Biochemist: The target is a DUF465 domain-containing protein from Deltaproteobacteria bacterium RBG_13_65_10.

Target sequence: MDAKDEALIAEVAKENEELKKLWEEHLEYKRKIGNLDGRPYLTAEQEIERKRLQKYKLAGKDRIEEIVRPYRQ

Starting minibinder: SLLEKVKKLFKVKDDKEFEKILKEILKEAKELKKNGEIPDYVRELFKGQKEFIEKIDDNAPRKLIELADDVREILNEMYMIYMEQQNQ

Co-folded model of the target and the binder:
Amino acid sequence: MDAKDEALIAEVAKENEELKKLWEEHLEYKRKIGNLDGRPYLTAEQEIERKRLQKYKLAGKDRIEEIVRPYRQ
Amino acid sequence: SLLEKVKKLFKVKDDKEFEKILKEILKEAKELKKNGEIPDYVRELFKGQKEFIEKIDDNAPRKLIELADDVREILNEMYMIYMEQQNQ
Repeated sequence: MDAKDEALIAEVAKENEELKKLWEEHLEYKRKIGNLDGRPYLTAEQEIERKRLQKYKLAGKDRIEEIVRPYRQ
Repeated sequence: SLLEKVKKLFKVKDDKEFEKILKEILKEAKELKKNGEIPDYVRELFKGQKEFIEKIDDNAPRKLIELADDVREILNEMYMIYMEQQNQ
């Protein structure tokens, strides 16, 4: 999400607890994936974990987009 | 070459051209892996992985993210095979 979307998310999250929680989870998934991607390579077990994290991140992003869409002009 | 295509990803700005190159990389990497032909430049391919992964982010279409993840995974597998061959 670009800087414009992130500013909108931050503003809406002040009044929407679901969005606030989803955004915090999104940042945590992004951090965990980034940690894995910083390794020289991933083991098979780490590849499974990365797939799981990416699945959850994308699902959360879909919900975030649904919440934020009405606020876009 | 496969290496040249990976390097091109860093410079491409159009999503459709980016997707096209990713598909070509995936096809070529699958063929090389299937044939057991791990090129000596696989290390350079893997080093370039981080840059094009960072280009694919939260704003990219779902299908493009999934395609990039497939490419990342196969390059990781090829790197693992390369490392095993170097230890023999």

Structural biologist: Every structure and binding effect here is computed, not measured.

Biochemist: Suppose the binder takes Arg72 to Trp, Asn76 to Lys and Tyr79 to Ile. On the target, Arg72 pairs with Glu47 beside Arg50, Asn76 touches Tyr41 and hydrogen-bonds to Leu42 and Glu47, and Tyr79 rests on Tyr41. Is that a predicted upgrade?

Structural biologist: No, a large downgrade, with no reliable docked arrangement. All three sit on the binder's fourth helix, and their effects can't be separated here.

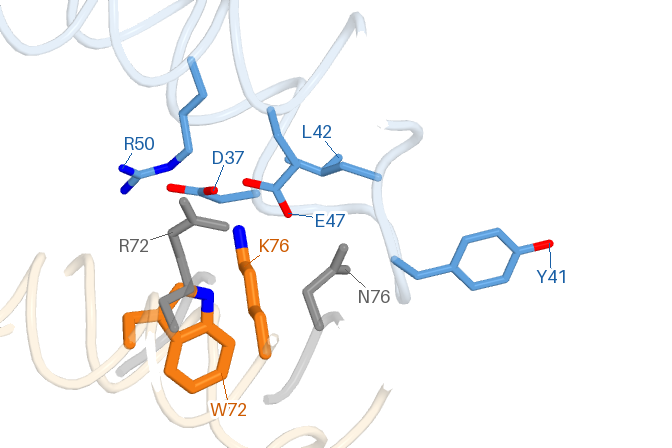
Asn76 to Lys and Arg72 to Trp near target Tyr41, Glu47 and Arg50, with old side chains gray, new ones orange and target residues blue. Here and below, any dashes link polar atoms that lie close in one sampled model; the text counts only contacts that most of the models share.

Biochemist: Binder loop residue Asn59 hydrogen-bonds to the backbone of target Met1 and Asp2. Does Asn59 to Asp give better predicted affinity than the best design so far?

Structural biologist: No, about equal, so Asn stays. The similarly shaped Asp holds Met1 but releases Asp2, while binder Asp58 loses its bond to target His26. Those bonds seem dispensable.

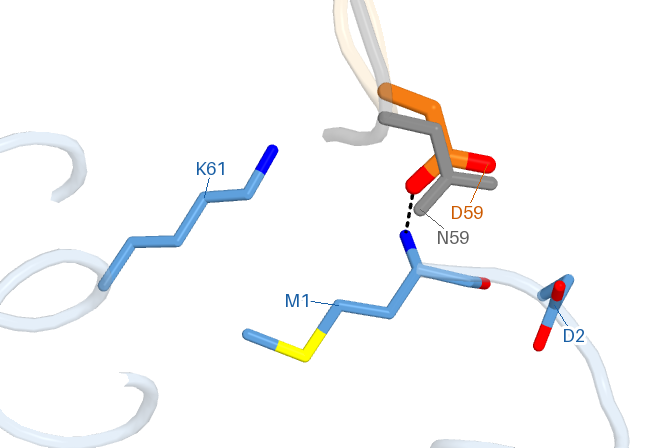
Asn59 to Asp beside target Met1 and Asp2.

Biochemist: Does Asn76 to Tyr alone, at the contact with target Tyr41, Leu42 and Glu47, favour or disfavour modelled binding?

Structural biologist: It strongly disfavours it, leaving the placement uncertain. A bulky ring probably can't reproduce the small amide's close hydrogen bonds.

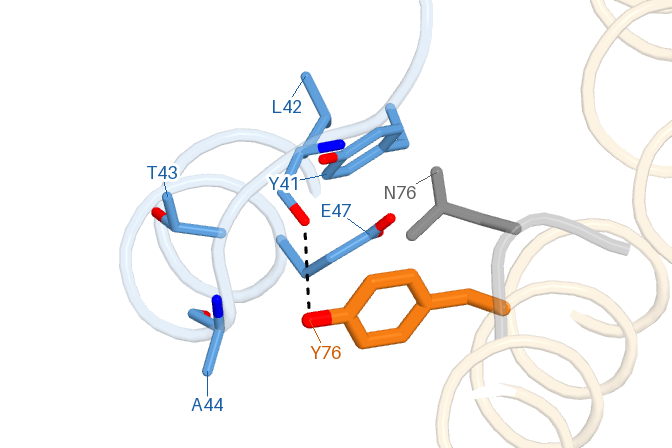
Asn76 to Tyr near target Tyr41, Leu42 and Glu47.

Biochemist: Suppose we combine Phe46 to Trp, Ile65 to Ala and Tyr79 to Arg. Phe46, on the third helix, lies against target Pro40 and Tyr41, Ile65 against Leu58, and Tyr79 against Tyr41. Would that be a predicted upgrade?

Structural biologist: No, a downgrade. Trp46 and Ala65 make no lasting contact, while Arg79 hydrogen-bonds to the target's Pro40 backbone. Lost hydrophobic packing may outweigh the gains, though no single substitution can be blamed.

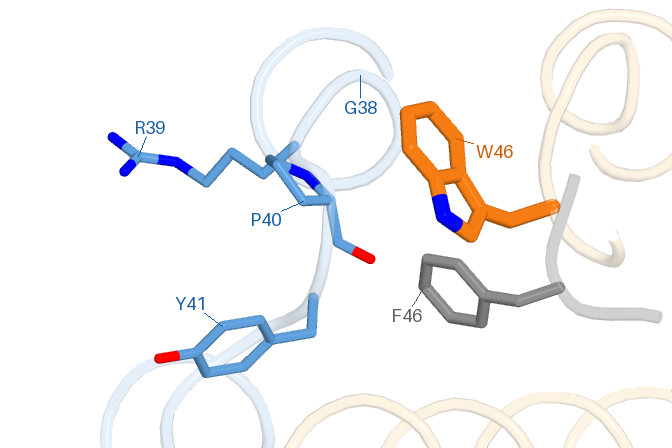
Phe46 to Trp near target Pro40 and Tyr41.

Biochemist: Asp69, on the fourth helix, forms a salt bridge with target Arg50 and a hydrogen bond with Gln54. Does Asp69 to Asn improve computed affinity?

Structural biologist: No, it's far poorer, and the complex is unresolved. Asn keeps the size but lacks the charge, suggesting that the salt bridge matters.

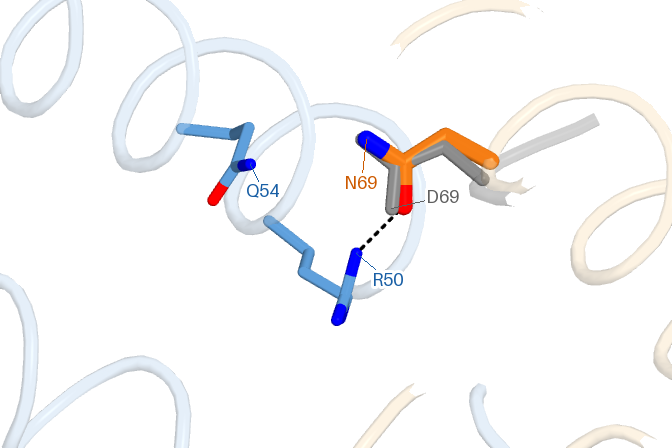
Asp69 to Asn facing target Arg50 and Gln54.

Biochemist: Consider Ile53 to Leu, Arg62 to Lys and Arg72 to Ala. Ile53 grazes target Asp37, Arg62 pairs with Asp62 and grips Leu58, and Arg72 pairs with Glu47. How does modelled binding respond?

Structural biologist: It's heavily disfavoured, with no trustworthy fit. Ala can't form a salt bridge and Lys offers fewer hydrogen-bond donors than Arg, so either could contribute.

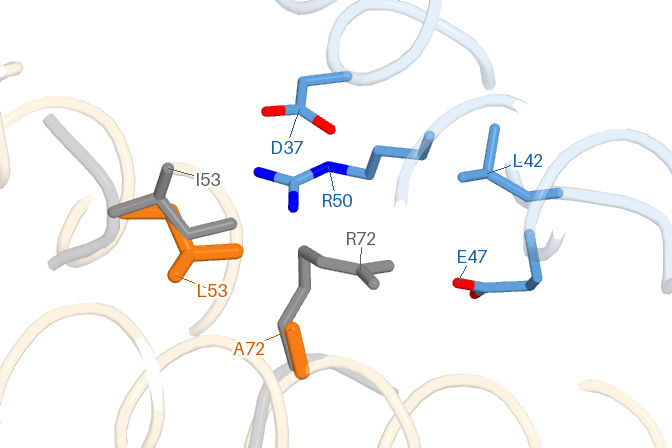
Arg72 to Ala and Ile53 to Leu, laid onto the earlier pose, near target Asp37, Glu47 and Arg50.

Biochemist: Suppose only Arg62 to Trp, where the binder meets target Asp62 and both the side chain and backbone of Leu58. A predicted upgrade?

Structural biologist: No, a steep downgrade, without a convincing complex. Trp might cover Leu58, but it can't offer Asp62 a positive charge.

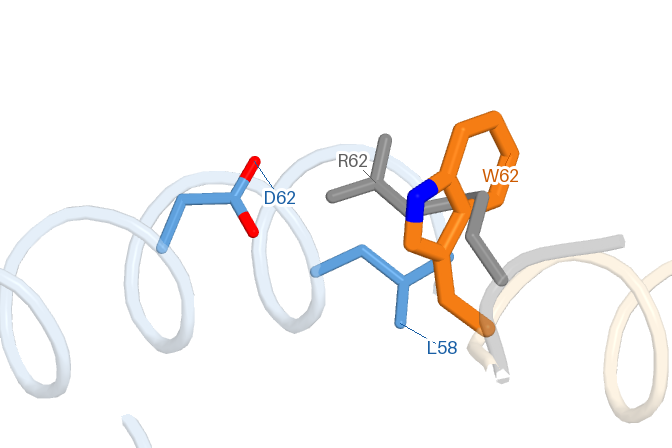
Arg62 to Trp, laid onto the earlier pose, beside target Leu58 and Asp62.

Biochemist: Binder Asp58, in the loop, pairs with target Lys30 and Lys57 and hydrogen-bonds to His26 and Lys61. Does Asp58 to Leu raise predicted affinity?

Structural biologist: No, it falls sharply, and the docking becomes unreliable. A greasy side chain presumably suits this lysine-rich patch poorly.

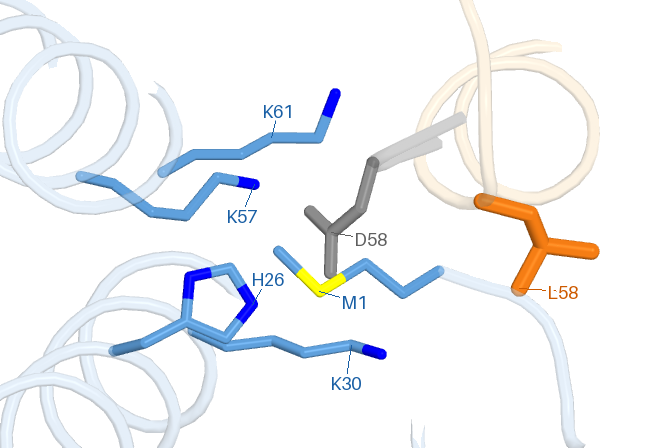
Asp58 to Leu, laid onto the earlier pose, among target His26, Lys30, Lys57 and Lys61.

Biochemist: Glu73, on the fourth helix, pairs with target Lys51 but sits near the like-charged Glu47. Is Glu73 to Asp favourable in the predictions?

Structural biologist: It disfavours binding. Asp keeps the Lys51 bridge, but binder Arg72 switches from target Glu47 to Asp37. The shorter acid may be disturbing its neighbour's pairing.

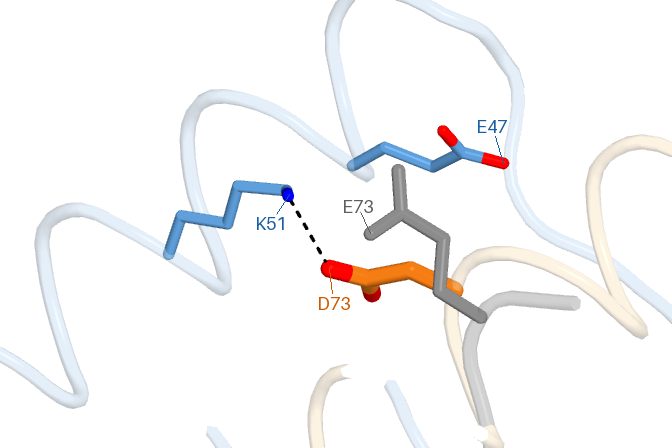
Glu73 to Asp near target Glu47 and Lys51.

Biochemist: Suppose we make Asp58 to Tyr, Ala60 to Ile and Arg62 to Met. Asp58 faces the target's lysines, Ala60 has no stable partner, and Arg62 holds target Leu58 and Asp62. Is an upgrade expected?

Structural biologist: No, a major downgrade, and the binder's position is unclear. Removing both charges plausibly costs their salt bridges; Ile60's share is unknown.

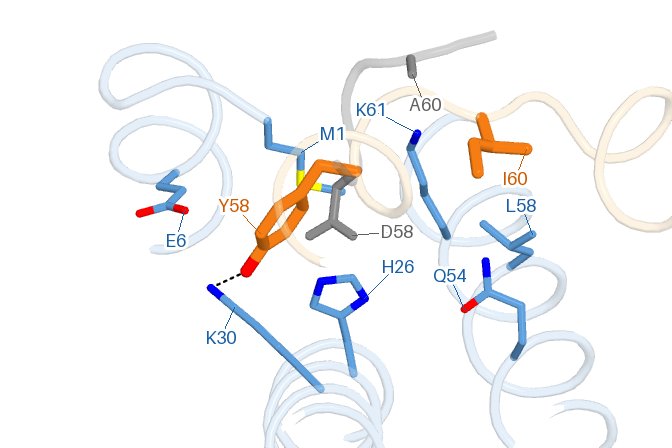
Asp58 to Tyr and Ala60 to Ile near target Lys30, Leu58 and Lys61.

Biochemist: Do Asn59 to Asp, Arg62 to Gln and Arg72 to Phe improve computed affinity? The originals contact the target's N-terminus, Asp62 and Glu47, respectively.

Structural biologist: No, it's much poorer, with no dependable pose. Asp59 alone was neutral, so suspicion falls on the lost arginines.

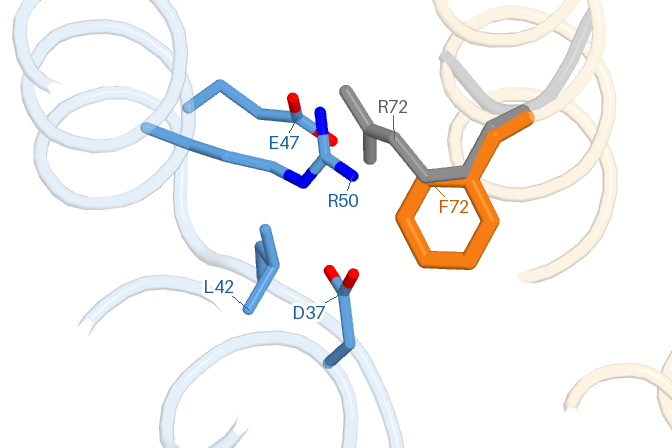
Arg72 to Phe, laid onto the earlier pose, near target Glu47 and Arg50.

Biochemist: What does Asp69 to Tyr, opposite target Arg50 and Gln54, do to modelled binding?

Structural biologist: It strongly disfavours it, and no clear complex emerges. Tyr, like Asn, is neutral, again pointing to a need for negative charge.

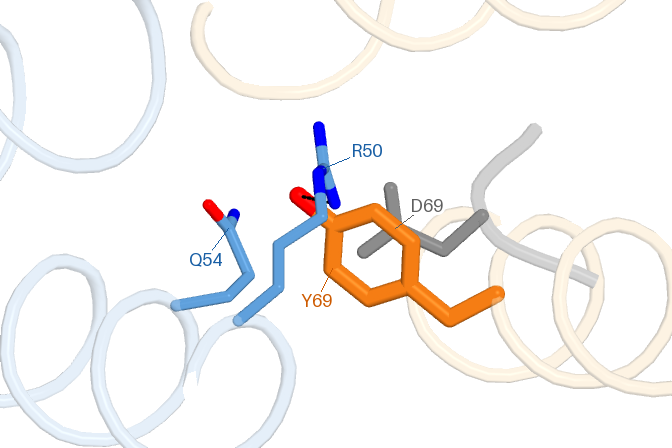
Asp69 to Tyr facing target Arg50 and Gln54.

Biochemist: Suppose Asn59 to Phe replaces the amide bonded to target Met1 and Asp2. Would that be a predicted upgrade?

Structural biologist: No, a large downgrade, with the docking in doubt. Since Asp was tolerated, this loop position probably needs something small and polar.

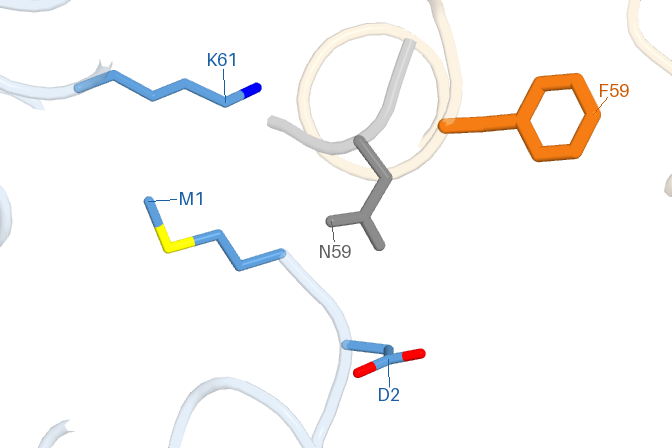
Asn59 to Phe beside target Met1 and Asp2.

Biochemist: Take Phe46 to Asn, Arg72 to Ile and Glu73 to Asp, which alter contacts with target Pro40 and Tyr41, Glu47, and Lys51, respectively. Better predicted affinity?

Structural biologist: No, far poorer, with no credible placement. Asp73 already hurt alone, and losing an aromatic contact and a salt bridge may compound that.

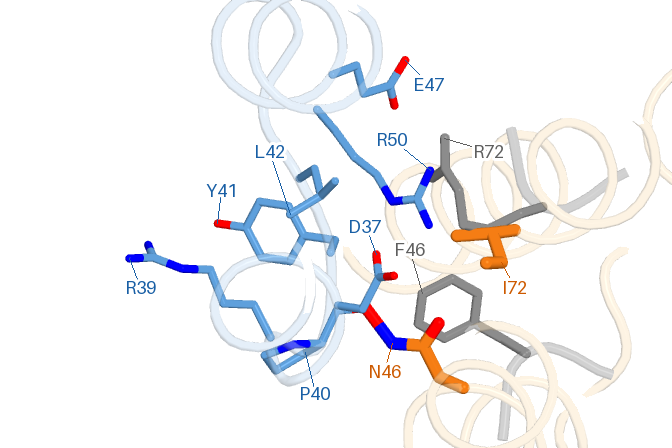
Arg72 to Ile and Phe46 to Asn near target Pro40, Tyr41 and Glu47.

Biochemist: Arg72 pairs with target Glu47 but also lies against the like-charged Arg50. Does Arg72 to Tyr alone favour computed binding?

Structural biologist: It greatly disfavours it, leaving the complex ill-defined. Pairing with Glu47 apparently outweighs any repulsion from Arg50.

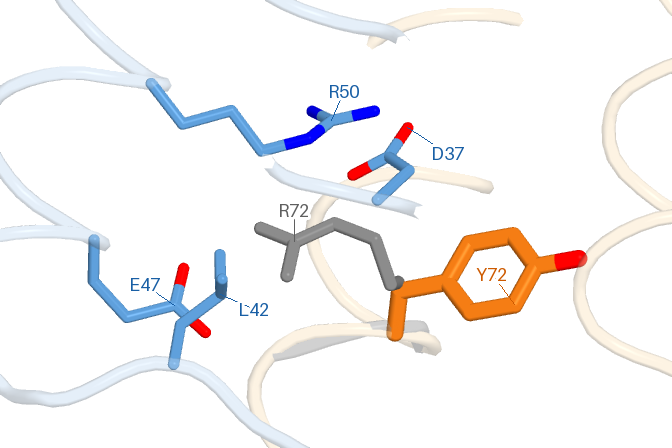
Arg72 to Tyr, laid onto the earlier pose, near target Glu47 and Arg50.

Biochemist: Suppose we swap in Glu73 to Gln, where the acid pairs with target Lys51 close to Glu47. A predicted upgrade?

Structural biologist: Yes, an upgrade, and this mutant becomes the best design so far. Gln73 gives up the salt bridge and nestles against Glu47, probably helped by keeping Glu's length without its repulsion. Binder Gln49 gains hydrogen bonds to the target backbone at Leu36, Arg39 and Pro40, though binder Phe46 leaves target Pro40, and binder Asp58 releases His26 and Lys30.

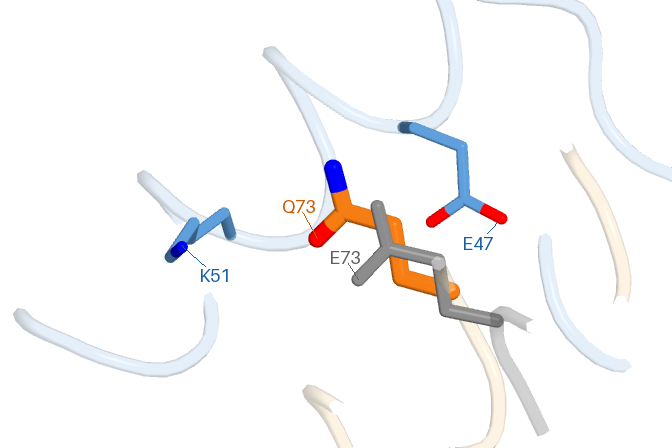
Glu73 to Gln near target Glu47 and Lys51.

Biochemist: With Gln73 in place, do Arg62 to Trp, Asp69 to Asn and Arg72 to Lys improve predicted affinity? The originals pair with target Asp62, Arg50 and Glu47, respectively.

Structural biologist: No, it's much poorer, and the pose can't be trusted. The first two were each damaging alone, so this says little about Lys72.

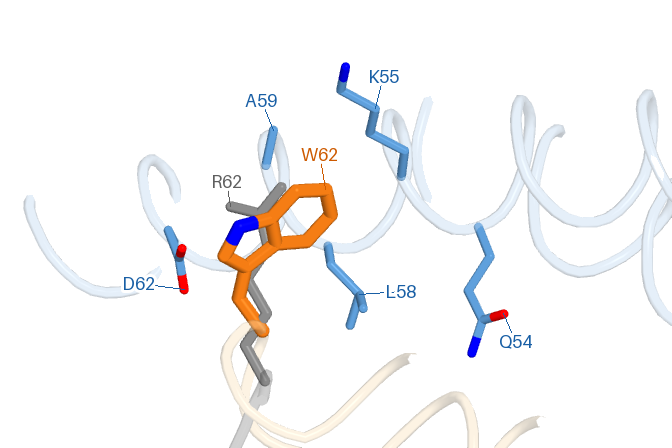
Arg62 to Trp near target Leu58 and Asp62.

Biochemist: Phe46 now touches only target Tyr41. Does Phe46 to Tyr favour or disfavour modelled binding?

Structural biologist: It strongly disfavours it. Tyr46 contacts target Pro40 and Tyr41 and hydrogen-bonds to their backbone, while binder Gln49 loses its backbone bonds. The hydroxyl may shift the fit, but the contacts don't explain so large a drop.

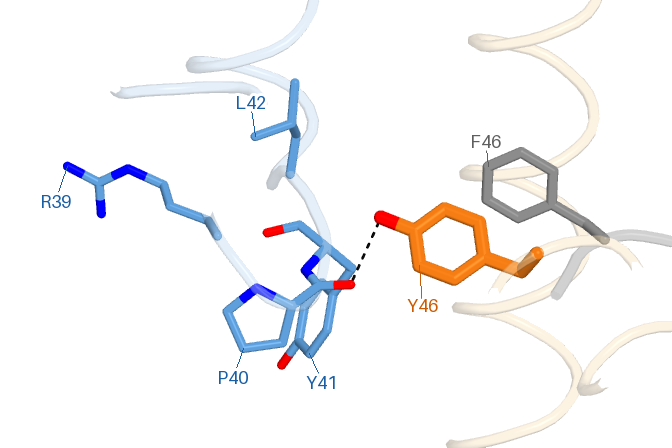
Phe46 to Tyr beside target Pro40 and Tyr41.

Biochemist: Suppose we make Gln49 to Ile, Ile53 to Gly and Met80 to Gly. On the third helix, Gln49 bonds to that target backbone and touches Leu42, and Ile53 leans on Asp37. Met80, on the fourth, just brushes Tyr41. Is that a predicted upgrade?

Structural biologist: Yes, an upgrade, and all three are kept. Ile49 and Gly53 have no lasting target contact, and Gly80 only skims Tyr41. Elsewhere, binder Lys50 bonds to the target's Asp37 backbone and binder Asp57 pairs with target Lys57, although binder Asp70 loses target Lys51. Trimming side chains may let the binder settle differently, but no substitution can be credited alone.

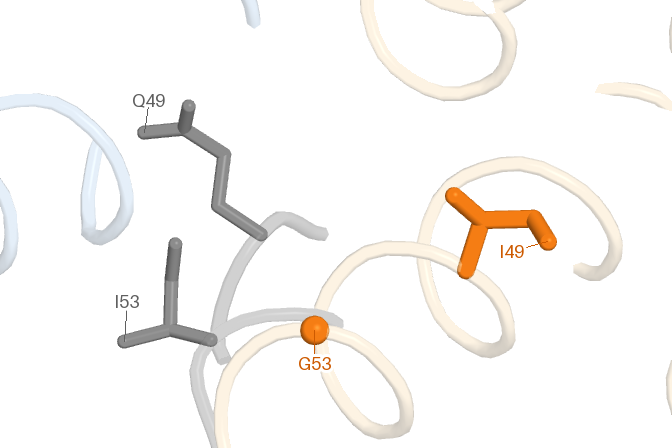
Gln49 to Ile and Ile53 to Gly, with the old binder laid onto the new pose and no target residue close enough to draw.

Biochemist: Which design is best overall?

Structural biologist: That mutant, carrying Ile49, Gly53, Gln73 and Gly80. It's predicted to bind far better than the start, with a confidently modelled interface.

Final sequence: SLLEKVKKLFKVKDDKEFEKILKEILKEAKELKKNGEIPDYVRELFKGIKEFGEKIDDNAPRKLIELADDVRQILNEMYGIYMEQQNQ

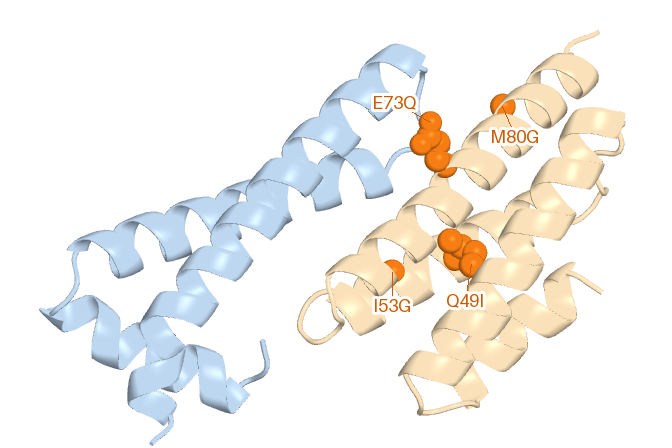
The whole final complex, with the target pale blue, the binder pale orange and side chains that differ from the start as orange spheres.

Biochemist: What does this target want from a binder?

Structural biologist: The predictions favour matched charges: binder Asp58 by target Lys30, Arg62 against Asp62 and Leu58, Asp69 against Arg50 and Gln54, and Arg72 against Glu47. At binder position 73 they prefer neutral Gln, which in the final model touches target Glu47 and hydrogen-bonds to Lys51.

They also favour small polar side chains for backbone bonding: Asn or Asp at 59 by the target's N-terminus, and Asn76 at target Leu42. Binder Phe46, Tyr79 and Met83 cover target Tyr41, and binder Ile65 meets Leu58, though the last three are never tested singly.

By these predictions, avoid neutralising the charges at binder positions 58, 62, 69 and 72, putting rings at 59 or 76, shortening 73 to Asp, or adding a hydroxyl to Phe46.